The binder covered a surface of TusC, a sulfurtransferase complex subunit from Gammaproteobacteria, made up of the exposed edge of its C-terminal strand and the helices and loops on either side. The structures were models, and every binding outcome was predicted from them rather than measured.

Target sequence: MTDNTSATDGSKRILLVCRHAPYGTSLARESIETALAAGALGVDITLLFINDGVWQLYNHQQVSVIAAKNHGAMLSALPLYGVERLLVDEKSLSERGIKASNLTDIAEVIDKDQVKHLLANCKVILSF

Starting binder: NNDEPPKGYIFILKLPDGSISEAEVPDPDGKSFLDYLKDLYEDDLEVLSIQEGKTRIIDLIVKN

In silico complex, binder last:
């Protein structure tokens, strides 16, 4: 795994771990709203989707549920706020039968060693 | 019965490399995140502290 850390101090990075599907509760929406707010304030925040949170990145072109379409629009706004990397846990995808090709184009699939690296390099973790 | 379940958790974690991380889980399903971490580290994760109901990280993001 190559070092992708910039010259800036990575110890101040917040890792937001998103664990809930975009349906059923407001937690998925709340997590993305938190990311948008942090990005707008210039806070260095990285998103990791695990467990049922991986459904947030499912390509909704084929989904008729209006709430899922609205959630996708919020996700598309993240790069505009400086939150450009949306990381997805490979194990959580495999457990749910989801292929990387089923995900939005901005999703980046990472393996367990990369997840461990994130956790070790982010002293502040927030998880919804 | 008016008792409410805890709304969230703060975990202080010691990772296998010795580093200390603070994880704030402002929802009642915090155990599921801890279970995910324990599976990821194959039970080689040390939970140093569990505090319920506290949400400091969100305040920092909002106030900053």

The 64-residue binder paired its second strand with target K123, I125 and S127. Its first helix lay over target R19, I50 and L119, and its second reached target T34 and A38. Each step was compared with the incumbent, the best design so far. Mutations always refer to the binder.

Step 1, Y36N/D39E, lowered predicted affinity. The tyrosine had rested against target I50 and D89 and hydrogen-bonded to the latter, whereas asparagine offered only a hydrogen bond to target N51. Glutamate preserved the salt bridge to target K91, so losing the ring was the likelier cost.

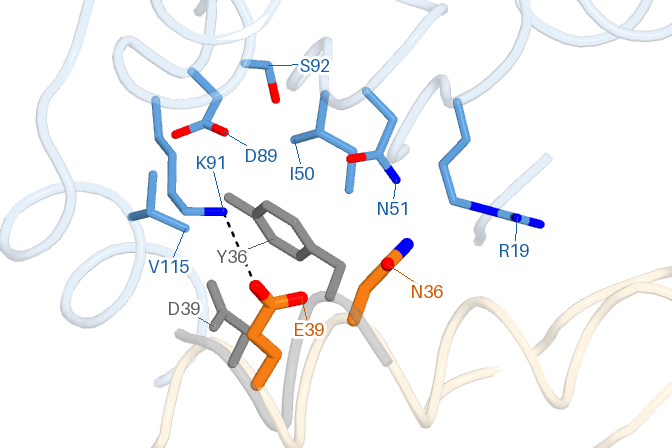
Y36N/D39E near target I50, N51, D89 and K91, with old side chains gray, new ones orange and target residues blue. In every panel, a dashed line is a polar contact in that particular model; a bond that most other predictions lack is treated as absent in the text.

Step 2, S19E/E24A, left predicted affinity about the same. Binder position 19 only grazed target A120 either way. Alanine at 24 kept the hydrogen bonds to target I125 and S127, which belonged to the backbone and needed no glutamate side chain.

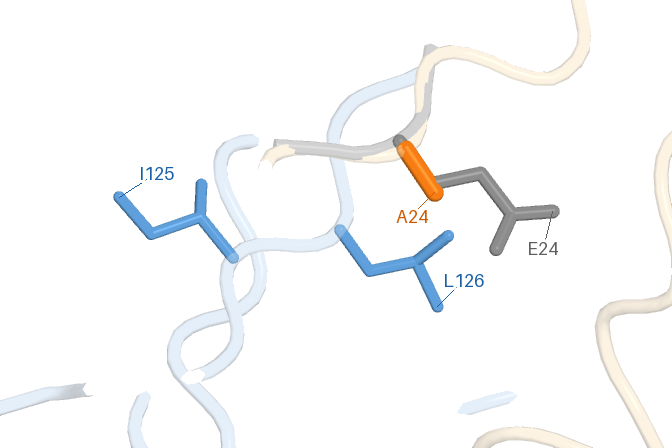
E24A beside target I125 and L126.

Step 3, P26L/D39N, was level by the score. Leucine still touched target F128 and traded proline's contact with target L126 for a backbone hydrogen bond to target S127. Asparagine hydrogen-bonded to target K91, suggesting that the salt bridge there was replaceable.

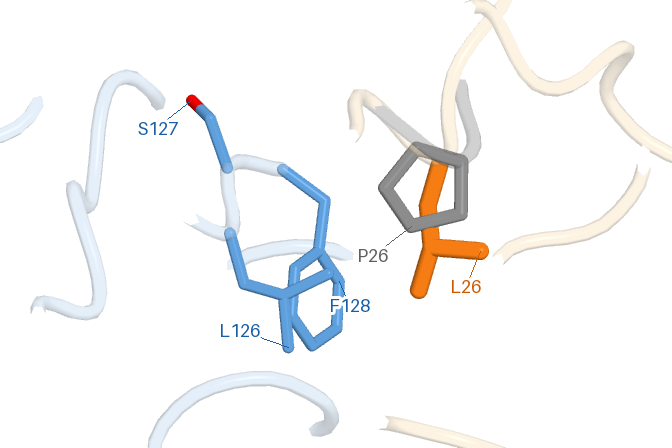
P26L with target L126, S127 and F128.

With step 4, S21I/E22Y, predicted affinity rose. Serine's hydrogen bond to the backbone of target L119 gave way to isoleucine packing against target I125, while position 22 kept its strand pairing. Added hydrophobic contact may have helped, as may two residues that favor strands. The pair became part of the incumbent.

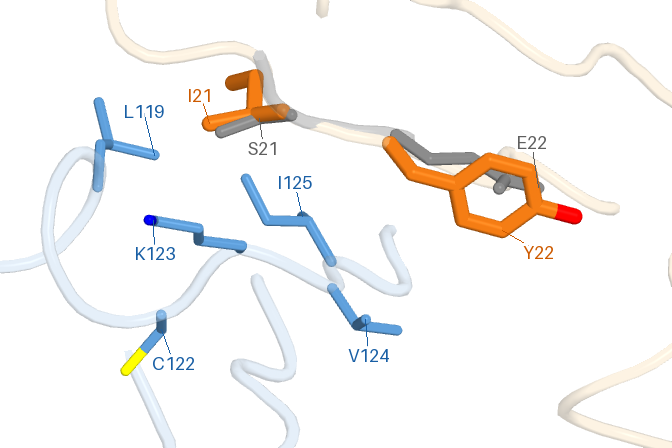
S21I/E22Y along target L119 and C122 through I125.

Step 5, E24D/Y41L, gave what was expected to be a weaker binder. Aspartate kept the strand pairing and touched target L126, but it generally suits strands poorly. Leucine retained tyrosine's contact with target K116 and lost the one with target L119. Either mutation could have been responsible.

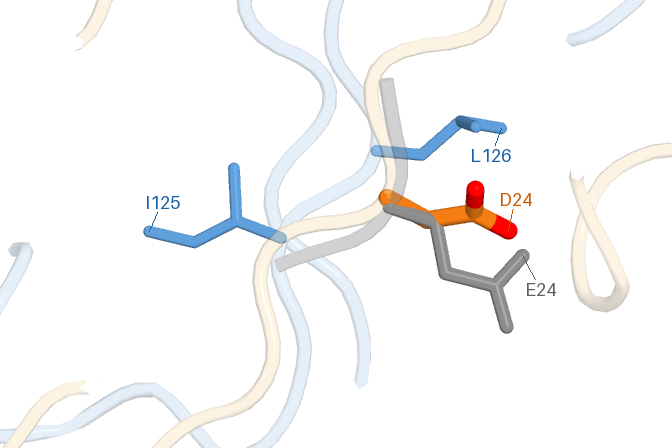
E24D next to target I125 and L126.

Step 6, F33W/L37I, was inferior by the score. Phenylalanine had nestled among target V17, R19, I50, I125 and S127, and the bulkier tryptophan missed I50. Isoleucine at 37 hardly reached target L119, where leucine had packed. Both stayed hydrophobic, so shape may have been the problem.

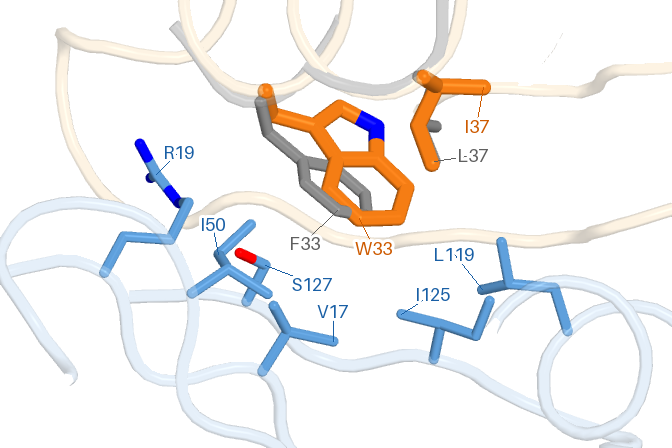
F33W/L37I among target V17, R19, I50, L119, I125 and S127.

After step 7, A23L/E24A, predicted affinity fell. Leucine still met target I125, but binder F33 lost that contact and binder L37 left target L119. Since E24A had been tolerated in step 2, crowding by the larger residue at 23 was a plausible cause.

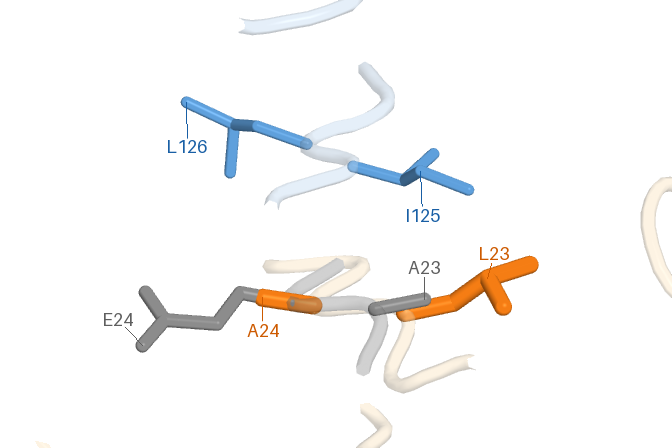
A23L/E24A against target I125 and L126.

Step 8, A23E/Y41N, was far inferior by the score, and the complex could not be modeled reliably. Alanine had sat against target I125, and tyrosine against target K116 and L119. A charge and a small polar group presumably suited those nonpolar contacts badly.

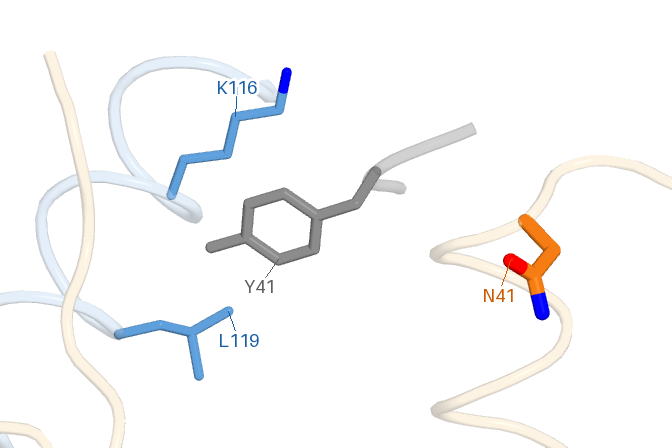
Y41N near target K116 and L119, with the variant overlaid on the earlier design's pose.

Step 9, I21W/V62N, sent predicted affinity sharply down. Tryptophan lay against target A120 instead of I125, and binder L37 lost target L119, as though the ring were too large for the site. Asparagine at 62 gave up only a marginal contact with target A37.

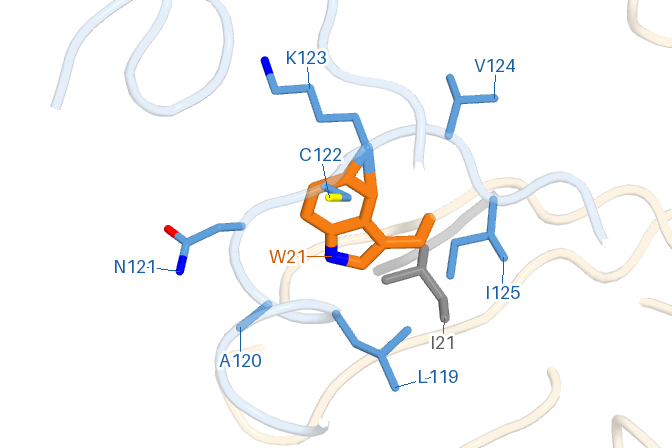
I21W beside the target stretch from L119 to I125.

Step 10, Y22R/Y36W, made no real difference to predicted affinity. Arginine maintained the backbone pairing with target K123 and I125. Tryptophan lost the hydrogen bond to target D89 but kept target I50 and added V115 and L119, so broader packing may have compensated.

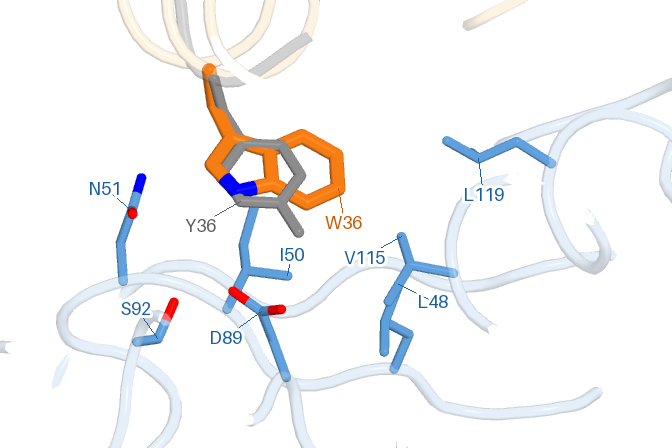
Y36W among target I50, D89, V115 and L119.

The design from step 11, Y22D/A23L, was expected to bind more weakly. The backbone bonds at 22 and the contact of position 23 with target I125 survived, so the contacts did not explain the decline. Aspartate's poor fit to strands or leucine's bulk could have contributed.

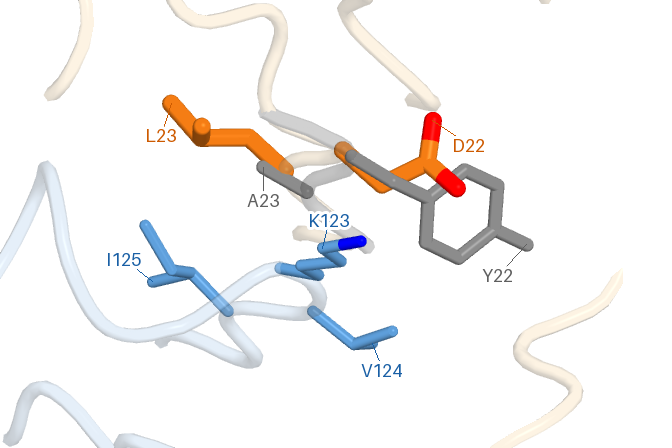
Y22D/A23L facing target K123, V124 and I125.

Predicted affinity dropped in step 12, A23K/E24D. Lysine merely brushed the target strand, position 24 lost its backbone bonds to target I125 and S127, and binder F33 left target V17 and I125. Aspartate had kept those bonds in step 5, which pointed to the long, charged lysine as the disruption.

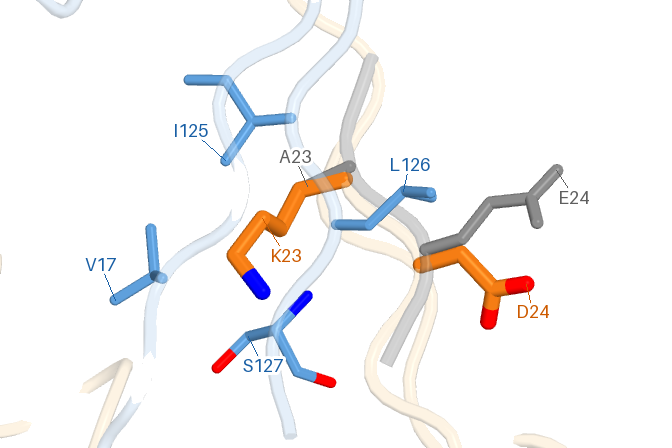
A23K/E24D near target V17, I125, L126 and S127.

Step 13, V25S/S32E, was superior by the score. Serine at 25 kept valine's contact with target S127 and added a hydrogen bond to its backbone. Glutamate at 32 turned a hydrogen bond with target R19 into a salt bridge and also bonded to target N51. Both appeared to suit this polar patch, and both joined the incumbent.

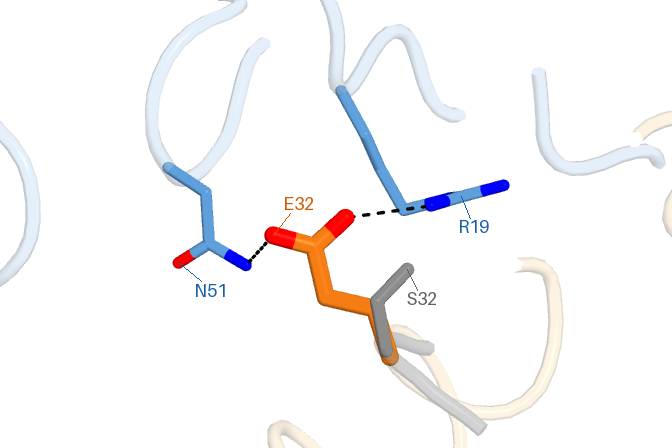
S32E with target R19 and N51.

In step 14, F33R/I57M, predicted affinity fell steeply, and no dependable binding arrangement emerged. Arginine replaced a ring in a largely hydrophobic pocket beside target R19, where another positive charge was probably unwelcome. The effect of methionine at 57, where isoleucine had touched target L126, could not be separated out.

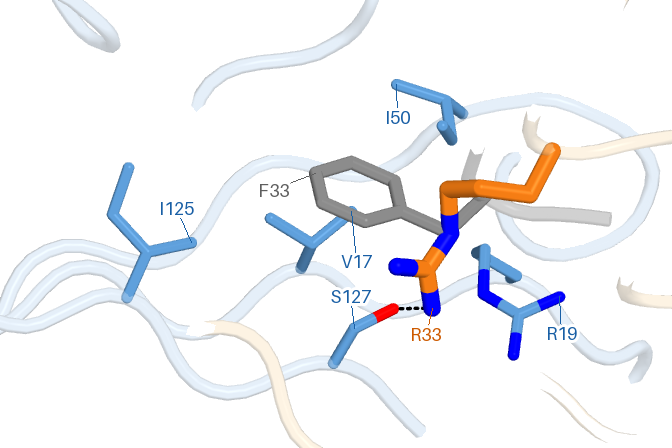
F33R with target V17, R19, I50, I125 and S127.

Step 15, E24M/E32Y, produced a weaker predicted binder. Methionine reproduced the contacts at 24, but tyrosine at 32 found no stable partner, forfeiting the links to target R19 and N51. That hinted at the value of the acid, although binder I57 and I58 also lost packing against the target strand.

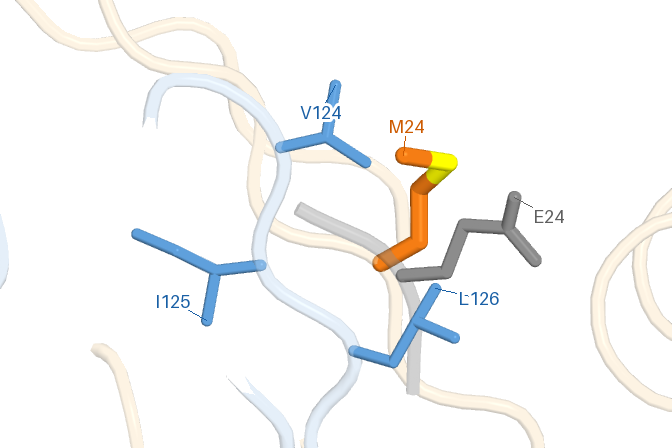
E24M alongside target V124, I125 and L126.

Step 16, F33M/Y41L, raised predicted affinity. Methionine touched only target I125 and S127, and leucine only target K116, so reduced contact at these sites did not explain the gain. Elsewhere, binder I21 reached target V124 and binder N64 met target L41, perhaps because flexible methionine let the binder settle differently. Both mutations were kept, including Y41L, which had been in the inferior pair of step 5.

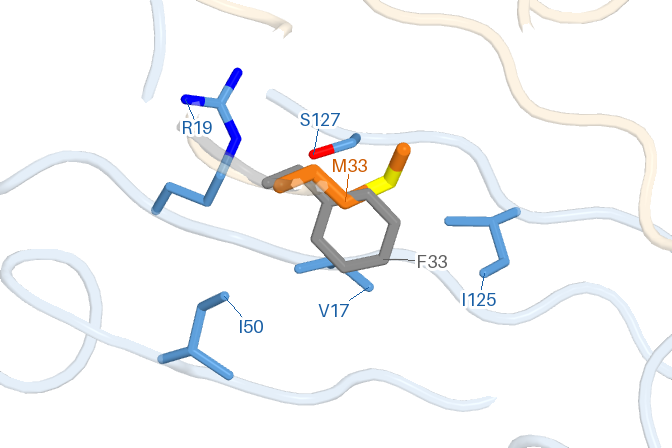
F33M amid target V17, R19, I50, I125 and S127.

Step 17, A23S/Y36K, was expected to yield a much weaker binder. Serine exchanged packing against target I125 for a hydrogen bond to its backbone. Lysine kept target I50 but lost target D89, despite their opposite charges. Polar groups seemed poor substitutes for the methyl group and the ring.

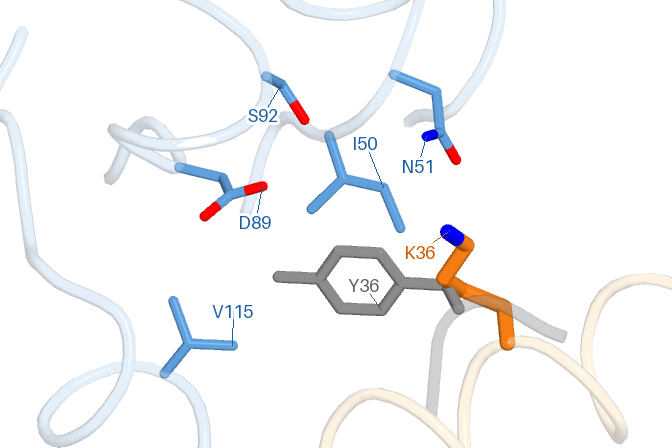
Y36K near target I50, N51, D89 and V115.

Step 18, Y22H/L41H, cut predicted affinity heavily. The histidines preserved the strand pairing at 22 and the contact of position 41 with target K116, leaving the size of the drop unclear. Nearby, binder I21 lost target V124, E24 lost target L126, and S25 lost its bond to target S127, suggesting a looser strand.

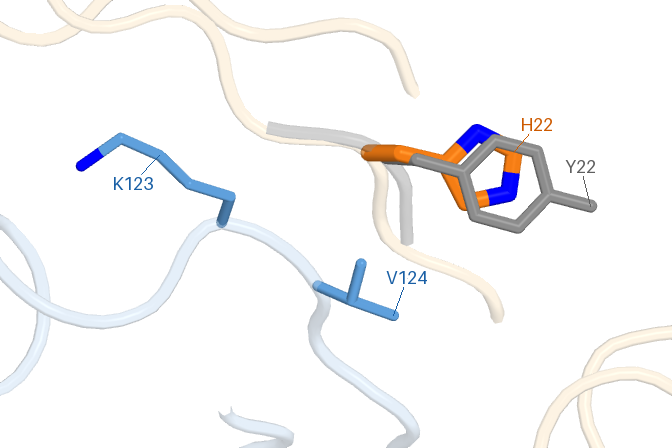
Y22H beside target K123 and V124.

The best design overall came from step 16 and carried S21I/E22Y/V25S/S32E/F33M/Y41L. It was far superior to the start by the score, and its interface was modeled with confidence.

Final binder: NNDEPPKGYIFILKLPDGSIIYAESPDPDGKEMLDYLKDLLEDDLEVLSIQEGKTRIIDLIVKN

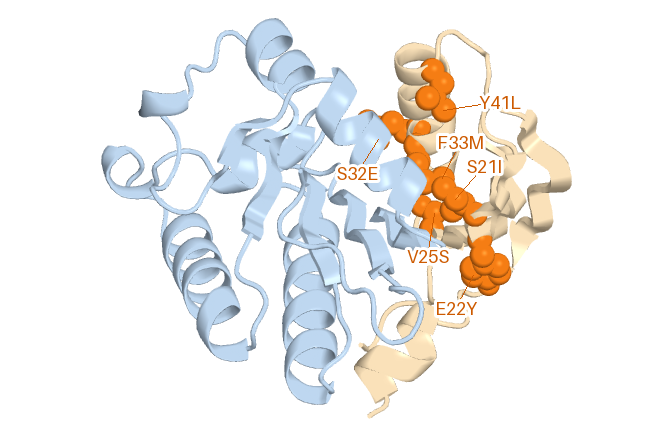
The final complex, with the target pale blue, the binder pale orange and the side chains changed from the start as orange spheres.

Because mutations came in pairs, preferences at single positions remained inferences. The predictions favored a binder strand paired through positions 22 and 24 with target K123, I125 and S127, with isoleucine at 21 and alanine at 23 against target I125. Every design that replaced that alanine fared worse. Tyrosine or arginine was acceptable at 22, and glutamate or possibly alanine at 24. Around target R19 and S127, the models preferred serine at binder position 25 and acids at 27 and 32.

In the first helix, they favored methionine or phenylalanine at 33, an aromatic ring at 36 over target I50, leucine at 37 against target L119, and leucine or tyrosine at 41 against target K116. Binder I57, I58 and I61 supplied further hydrophobic packing. The predictions argued against tryptophan at 21 or 33, aspartate at 22 or 24, and charged or strongly polar replacements at 23, 33, 36 and 41.